Nanobody Against a DUF4844 Domain-Containing Protein: The Interface, Mutation by Mutation

Our target is a DUF4844 domain-containing protein from the bacterium Hymenobacter, and the sequence we work with may be only one domain of it. The binder is a nanobody, a single antibody domain that usually grips its target through three loops, CDR1, CDR2 and CDR3. Everything I show, structures and outcomes alike, is computed by a model, not measured. Whether any of these designs really binds is unknown.

Target sequence: MQTTLFQKLESYVTRNNFPLADWDQRGLMPSSEETQQEMQVALVDFLRFLQSCIATLAPGSKPLTLAVQEYLEEWDIIEFDTEEREYLYDLACEILLIVGVNPDDISI

Starting nanobody: DVQLQASGGGSVQAGGSLRLSCVASQNISSFSTLGWYRQVPGSQRERVALIILDIISYAGSVEGRFTISRDNAKNSIYLQMNNLKPEDSAVYYCRAKSGQKYWGQGTQVTVSS

Binder residues are numbered sequentially along the chain shown, so the numbers may differ from standard antibody schemes.

Let's look at how the starting design sits. It lies mostly against helices of the target, and the surface it covers has two characters. One part is acidic, with E70, E73 and E74 close together and D45 further off. The other is largely greasy, with F49, C53, L66 and A67, plus the small polar S52.

The binder answers each part in kind. In CDR3, R95 forms a salt bridge with E74, and K97 forms salt bridges with E70, E73 and E74. In CDR1, S32 and T33 both hydrogen-bond to E70. The framework helps too: Y37 hydrogen-bonds to E74, and R47 pairs with D45. CDR2 covers the greasy part. I52 rests on F49, E70 and Y71, L53 on L66 and A67, I55 on F49, S52 and C53, and S57 on F49. L50, also in CDR2, lies against E74.

Each trial changes one or two residues of the best design so far, which I call the template. As each mutation comes up, try to guess how it fares.

Trial 1. We begin in CDR2, with I to L at position 52. With I to L at position 52 in place, the binder is predicted to underperform the template. In the template, I52 touches the target's F49, E70 and Y71. The modelled leucine keeps F49 and E70 but loses Y71, and its neighbor L53 loses A67. Leucine is just as greasy as isoleucine and about the same size, so the likely issue is shape: the branch sits in a different place on the side chain. The template stays as it was.

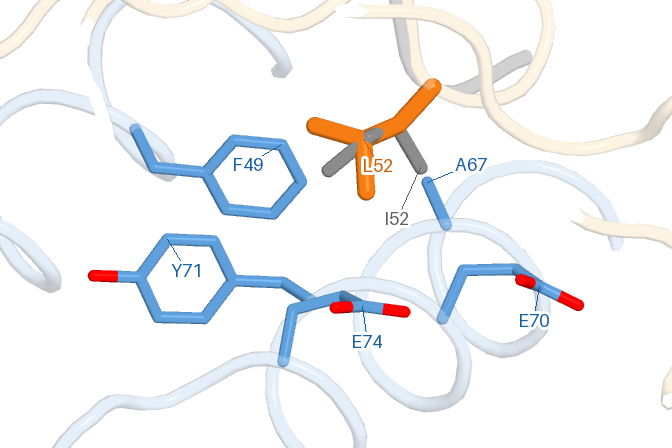
Binder position 52, I to L, near target residues F49, A67, E70, Y71 and E74, with the old side chain in gray, the new one in orange and the target in blue. Here and below, any dashes link polar atoms that lie close in one sampled model; the text goes by what most predictions agree on, which may be fewer bonds.

Trial 2. Now a pair: L to I at position 50 in CDR2, and K to Q at position 97 in CDR3. With L to I at position 50 and K to Q at position 97, the binder appears, by prediction, to bind the target much less tightly. In the template, L50 lies against E74, while K97 forms salt bridges with E70, E73 and E74. The model doesn't place the variant reliably, so its new contacts can't be read. Glutamine is neutral and can't form a salt bridge, which probably hurts beside three glutamates, but the pair doesn't tell us how much each mutation costs. The template is unchanged.

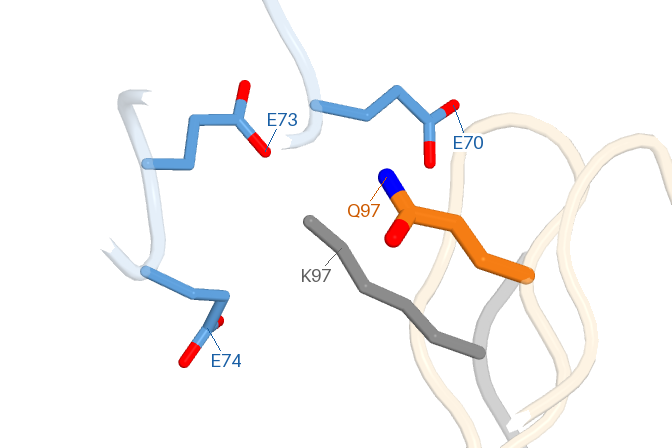
Binder position 97, K to Q, near target residues E70, E73 and E74.

Trial 3. Change: S to G at position 32 in CDR1, and I to L at position 55 in CDR2. Predicted effect on the binder's hold on the target: much looser. S32 hydrogen-bonds to E70 in the template, and I55 sits on F49, S52 and C53. Glycine has no side chain to offer E70, so that hydrogen bond is probably gone. Leucine at 55 is still greasy, and nothing here says what it does, because the variant's modelled position is too uncertain to read. We can't divide the blame, and we return to the same template.

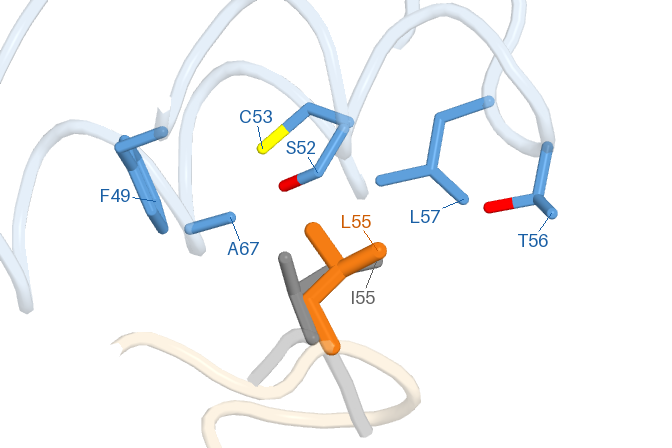
Binder position 55, I to L, near target residues F49, S52, C53, T56, L57 and A67.

Trial 4. Here we have I to K at position 55 in CDR2 and R to Y at position 95 in CDR3. The binder bearing I to K at position 55 and R to Y at position 95 is predicted to stick to the target worse than the template. I55 touches F49, S52 and C53, and R95 holds E74 through a salt bridge. The first mutation brings a charge to a mostly greasy spot, and the second removes a charge that faces an acid. Either could plausibly hurt, but they arrive together, and the model gives no dependable view of the new contacts. The template stands.

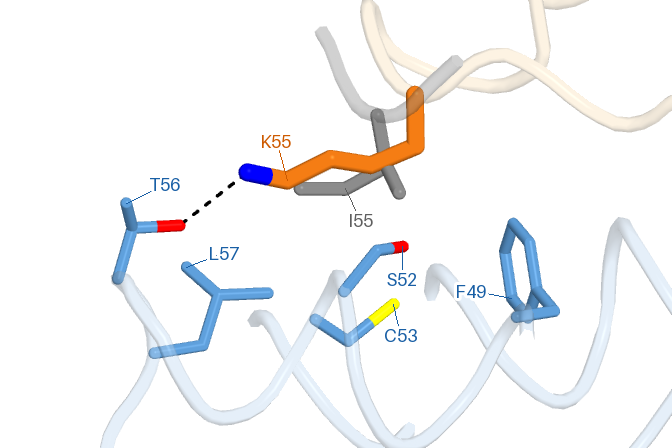
Binder position 55, I to K, near target residues F49, S52, C53, T56 and L57.

Trial 5. annotation // S to R at position 32, in CDR1 // predicted to be probably a neutral change. The serine's hydrogen bond to E70 gives way to a salt bridge with E70, and the longer arginine also lies against that same glutamate. On paper this looks like a gain, yet the predicted hold is about the same. One possible reason is that K97 already pairs with E70, so a second positive charge there may add little. The mutation is not carried forward, and the template keeps S32.

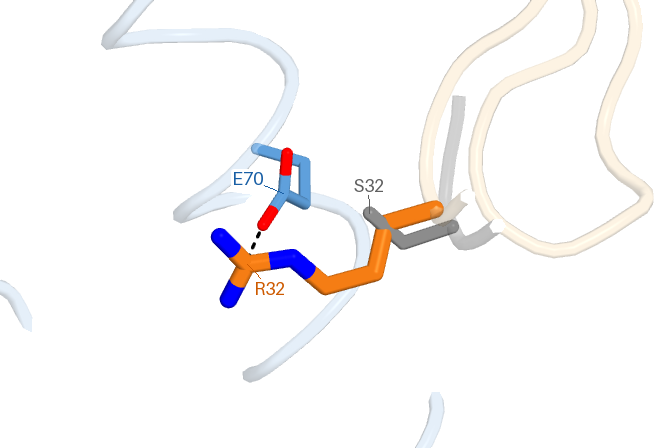
Binder position 32, S to R, near target residue E70.

Trial 6. We stay at the same CDR1 position, this time with S to G at position 32 on its own. With S to G at position 32 in place, the binder is predicted to underperform the template. The serine's hydrogen bond to E70 disappears, and the modelled glycine makes no lasting contact with the target. That fits simple chemistry, since glycine has no side chain to reach E70 with. It also bears on trial 3, where this mutation was one of the pair: on its own it is already predicted to cost something. The template holds.

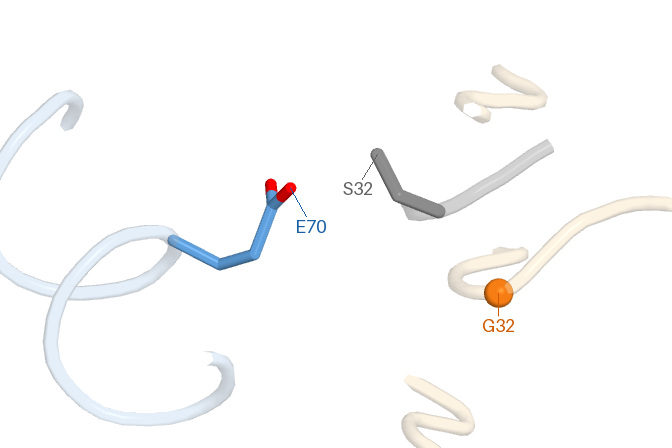
Binder position 32, S to G, near target residue E70.

Trial 7. Next comes I to L at position 52 in CDR2, together with K to G at position 101 in CDR3. With I to L at position 52 and K to G at position 101, the binder appears, by prediction, to bind the target less tightly. I52 rests on F49, E70 and Y71, whereas K101 only grazes E74. The variant's own contacts are too poorly defined to interpret. Trial 1 tested the leucine alone on this same template and also came out worse, so position 52 probably contributes here. What the glycine adds is not isolated. The template remains the starting design.

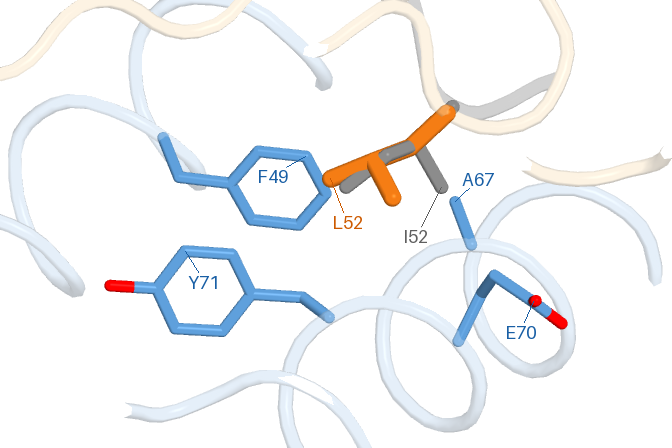
Binder position 52, I to L, near target residues F49, A67, E70 and Y71.

Trial 8. Change: S to P at position 32 in CDR1, and S to L at position 57 in CDR2. Predicted effect on the binder's hold on the target: much looser. S32 hydrogen-bonds to E70, and S57 lies against F49. Proline's side chain can't form a hydrogen bond, so the link to E70 is probably lost. Leucine beside F49 sounds reasonable, greasy against greasy, but whatever it might offer doesn't rescue the pair. The model can't settle the complex, so leucine's own effect stays open. The template is kept.

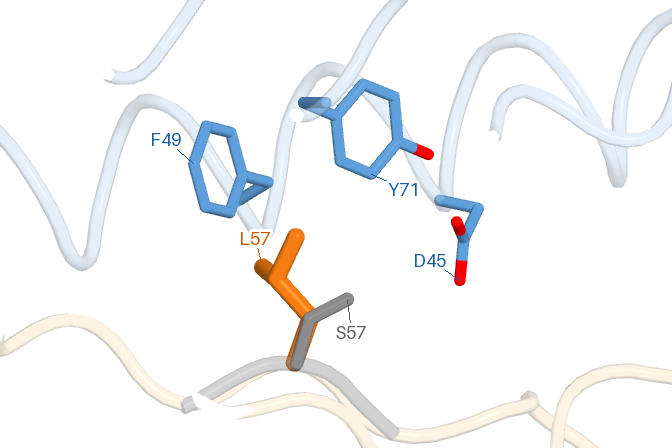
Binder position 57, S to L, laid onto the earlier design's pose, near target residues D45, F49 and Y71.

Trial 9. Two neighbors in CDR2 change at once: I to Y at position 52 and L to Q at position 53. The binder bearing I to Y at position 52 and L to Q at position 53 is predicted to stick to the target much worse than the template. I52 covers F49, E70 and Y71, and L53 sits on L66 and A67. Glutamine is polar, a poor match for that greasy pair, and tyrosine is much bulkier than isoleucine. Both are plausible culprits, but the model offers no clear arrangement of the variant, and the pair can't be split. We keep the template.

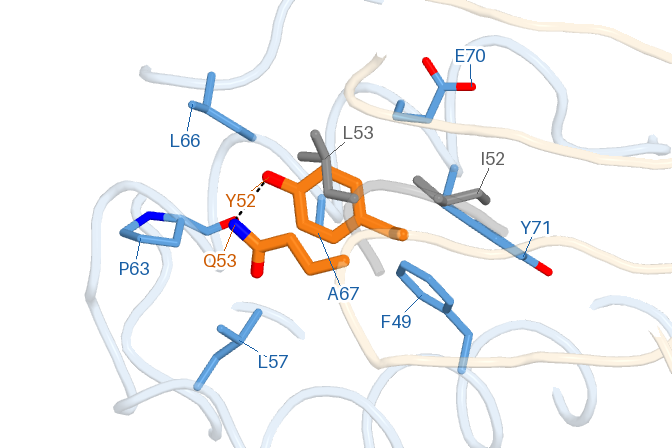
Binder positions 52, I to Y, and 53, L to Q, near target residues F49, L57, P63, L66, A67, E70 and Y71.

Trial 10. annotation // S to T at position 32 in CDR1, and K to R at position 97 in CDR3 // predicted to be probably a better binder. T32 keeps the hydrogen bond to E70 and also touches that residue. R97 keeps salt bridges with E70 and E74, adds a hydrogen bond to the backbone of E70, and lies against E73 and E74, though the salt bridge to E73 is gone. Nearby, T33 gives up its hydrogen bond to E70 and now rests on E74. Arginine keeps the positive charge that this acidic patch seems to favor, but the pair doesn't show which mutation brings the gain. Both are carried forward, so the template now has T32 and R97.

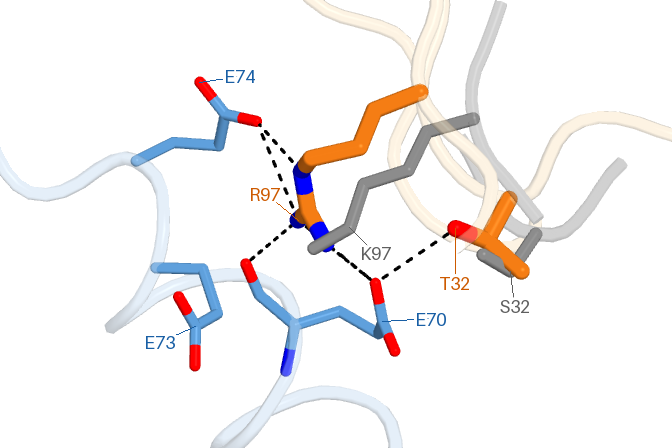
Binder positions 97, K to R, and 32, S to T, near target residues E70, E73 and E74.

Trial 11. On the new template we try I to P at position 52 in CDR2 and R to G at position 95 in CDR3. With I to P at position 52 and R to G at position 95 in place, the binder is predicted to underperform the template by a wide margin. I52 touches F49, E70 and Y71, and R95 forms a salt bridge with E74. Glycine has no charge to give E74, and that loss probably matters. Proline may also disturb the loop, but the modelled complex is too unsettled to show it, and the two effects stay tangled. The template is unchanged.

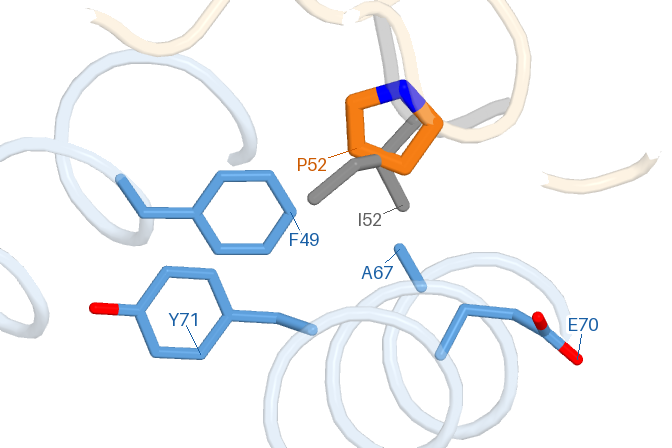
Binder position 52, I to P, laid onto the earlier design's pose, near target residues F49, A67, E70 and Y71.

Trial 12. Back to CDR1, with T to V at position 33. With T to V at position 33, the binder appears, by prediction, to bind the target more tightly. The contact reads the same before and after: threonine rests on E74, and so does valine. The two are close in size, and in this template T33 no longer hydrogen-bonds to the target, so giving up its hydroxyl probably costs little. Why the result is better, and not merely equal, the contacts don't show. The mutation is carried forward, and the template now has T32, V33 and R97.

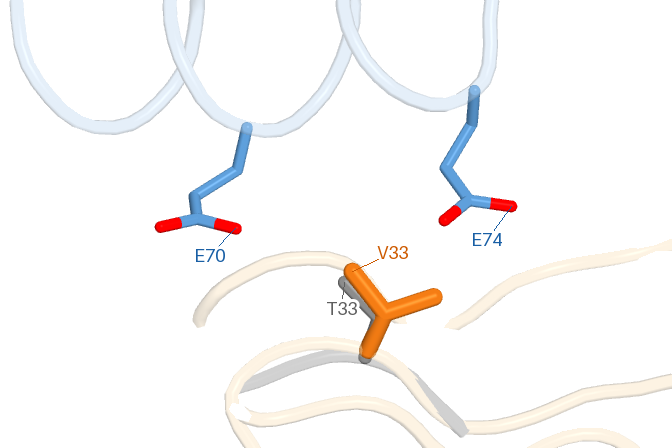
Binder position 33, T to V, near target residues E70 and E74.

Trial 13. Change: V to Y at position 33, in CDR1. Predicted effect on the binder's hold on the target: much looser. The tyrosine still touches E74, as the valine did, but its surroundings shift. Y37 loses its hydrogen bond to E74, L50 loses its contact with E74, and I55 swaps F49 for L57. The likely reading is that a large aromatic side chain crowds a spot that suits a small one. The template keeps V33.

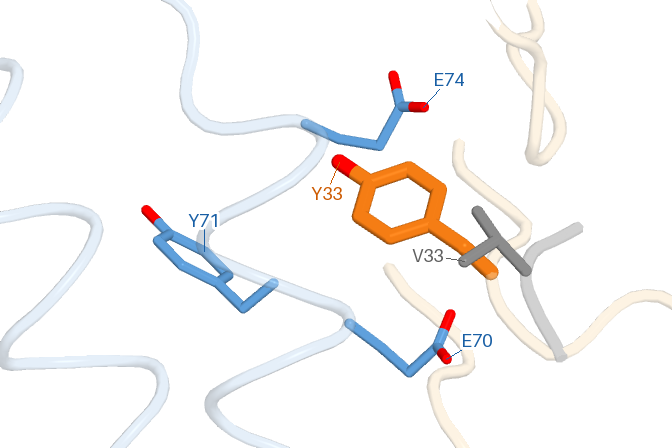
Binder position 33, V to Y, near target residues E70, Y71 and E74.

Trial 14. Same position, different chemistry: V to R at position 33. The binder bearing V to R at position 33 is predicted to stick to the target much worse than the template. Valine rests on E74, and with glutamates this close a positive charge might seem welcome. The model finds no reliable placement for the arginine variant, so we can't see what the charge does. Arginine, like tyrosine, is far larger than valine, so size is a reasonable suspect. V33 stays in the template.

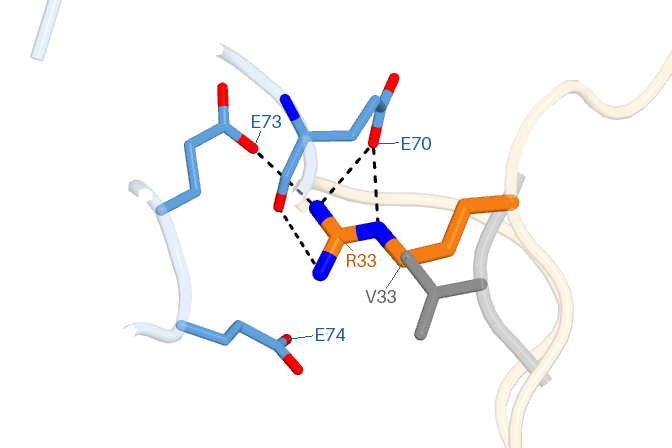
Binder position 33, V to R, near target residues E70, E73 and E74.

Trial 15. annotation // L to R at position 50, in CDR2 // predicted to be probably a much worse binder. L50 lies against E74. The arginine leaves that contact and forms a salt bridge with D45 instead. A new salt bridge sounds like progress, but R47 already pairs with D45 in the template, so the newcomer may be largely redundant. That alone hardly accounts for so large a drop, and the contacts don't explain the rest. The template keeps L50.

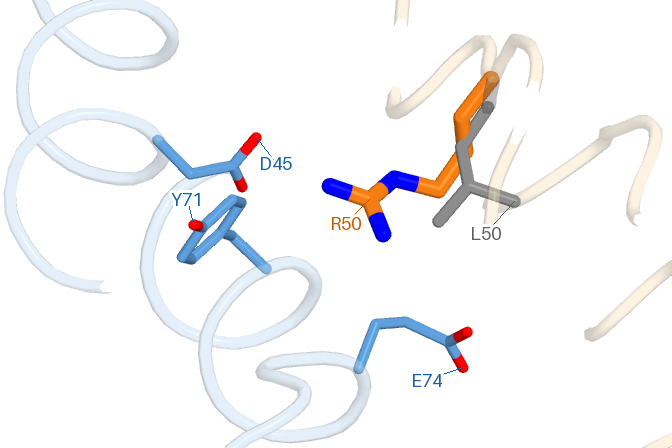
Binder position 50, L to R, near target residues D45, Y71 and E74.

Trial 16. Now I to L at position 55 in CDR2, this time alone. With I to L at position 55 in place, the binder is predicted to underperform the template. Isoleucine touches F49, S52 and C53, while leucine keeps F49 and C53 but loses S52. As at position 52, the two side chains match in greasiness and differ in shape, so fit is the probable issue. The template goes on with I55.

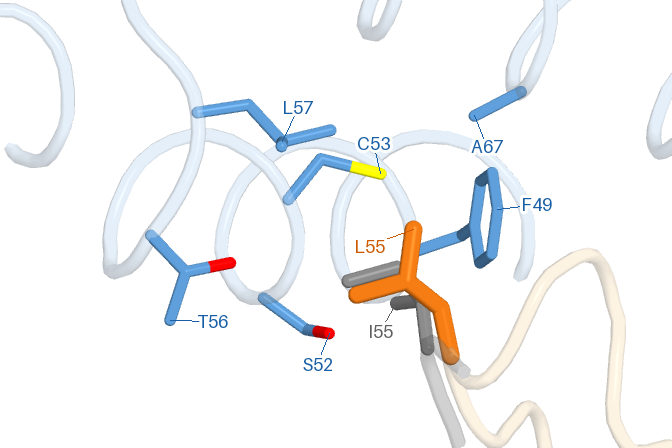
Binder position 55, I to L, near target residues F49, S52, C53, T56, L57 and A67.

Trial 17. Another CDR2 pair: I to T at position 52 and Y to R at position 58. With I to T at position 52 and Y to R at position 58, the binder appears, by prediction, to bind the target much less tightly. The threonine keeps F49 and E70 but loses Y71. At position 58, tyrosine and arginine alike make only a glancing contact with D45. Threonine is smaller and more polar than isoleucine, which probably suits this greasy site less well, though the pair leaves the arginine's share unknown. Neither mutation is kept.

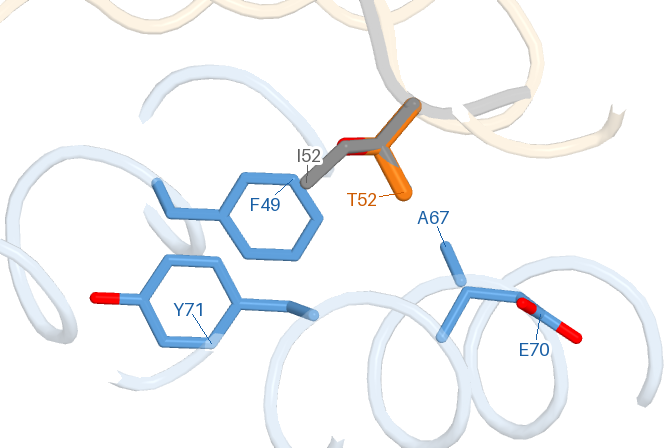
Binder position 52, I to T, near target residues F49, A67, E70 and Y71.

Trial 18. Change: L to I at position 50 and Y to F at position 58, both in CDR2. Predicted effect on the binder's hold on the target: looser. Isoleucine still lies against E74, and phenylalanine still only brushes D45, as tyrosine does. The visible difference is next door, where L53 loses its contact with E70. Both mutations are mild in size, so a small shift in the loop is a fair guess, but the contacts don't say which one causes it. The template stands.

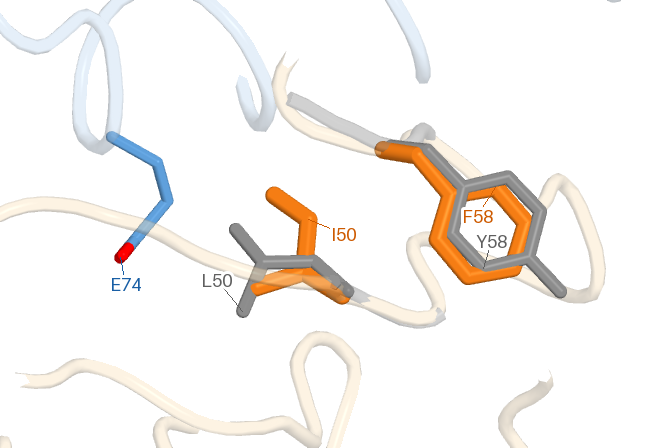
Binder positions 50, L to I, and 58, Y to F, near target residue E74.

That was the last trial, so the best design overall is the template from trial 12. It differs from the start by S to T at position 32, T to V at position 33 and K to R at position 97, and it is predicted to be far better than the starting design. The model is confident in its modelled interface.

Final nanobody: DVQLQASGGGSVQAGGSLRLSCVASQNISSFTVLGWYRQVPGSQRERVALIILDIISYAGSVEGRFTISRDNAKNSIYLQMNNLKPEDSAVYYCRARSGQKYWGQGTQVTVSS

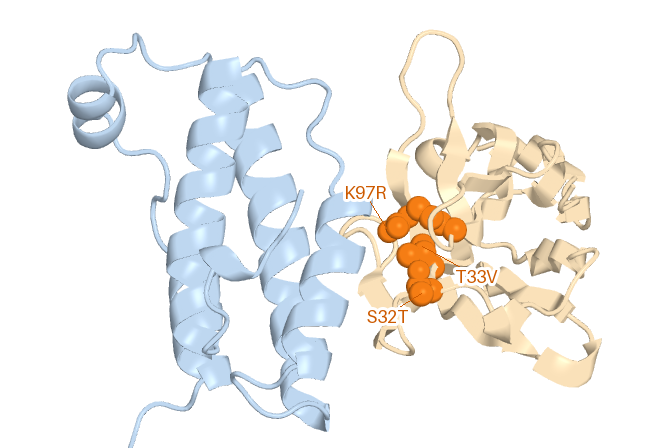
The whole final complex, with the target in pale blue, the binder in pale orange and the side chains that differ from the start as orange spheres.

So what does this target want from a binder? The predictions favor positive charge from CDR3 against the acidic patch. R97 meets E70, E73 and E74, and R95 pairs with E74. Every trial that removes a charge at either position comes out worse, though always alongside a second mutation. In CDR1, position 32 favors a small side chain that can hydrogen-bond to E70. Threonine appears in the better design, arginine merely matches serine, and glycine loses ground. Position 33 favors something small: valine does best, while tyrosine and arginine are both predicted to be much worse.

CDR2 should stay greasy and closely fitted. Isoleucine is favored at 52 and 55, where even leucine is predicted to cost something, and leucine at 53 suits L66 and A67, though its one replacement was tested only as part of a pair. Leucine is also favored at 50, where arginine does much worse despite its new salt bridge. In the framework, Y37 and R47 hold E74 and D45, and since neither was varied, keeping them is the cautious choice.

The broader lesson is to match the character of each patch, and then to respect shape. A new charge or contact on the target is no guarantee of a better prediction if the side chain that brings it doesn't suit its place.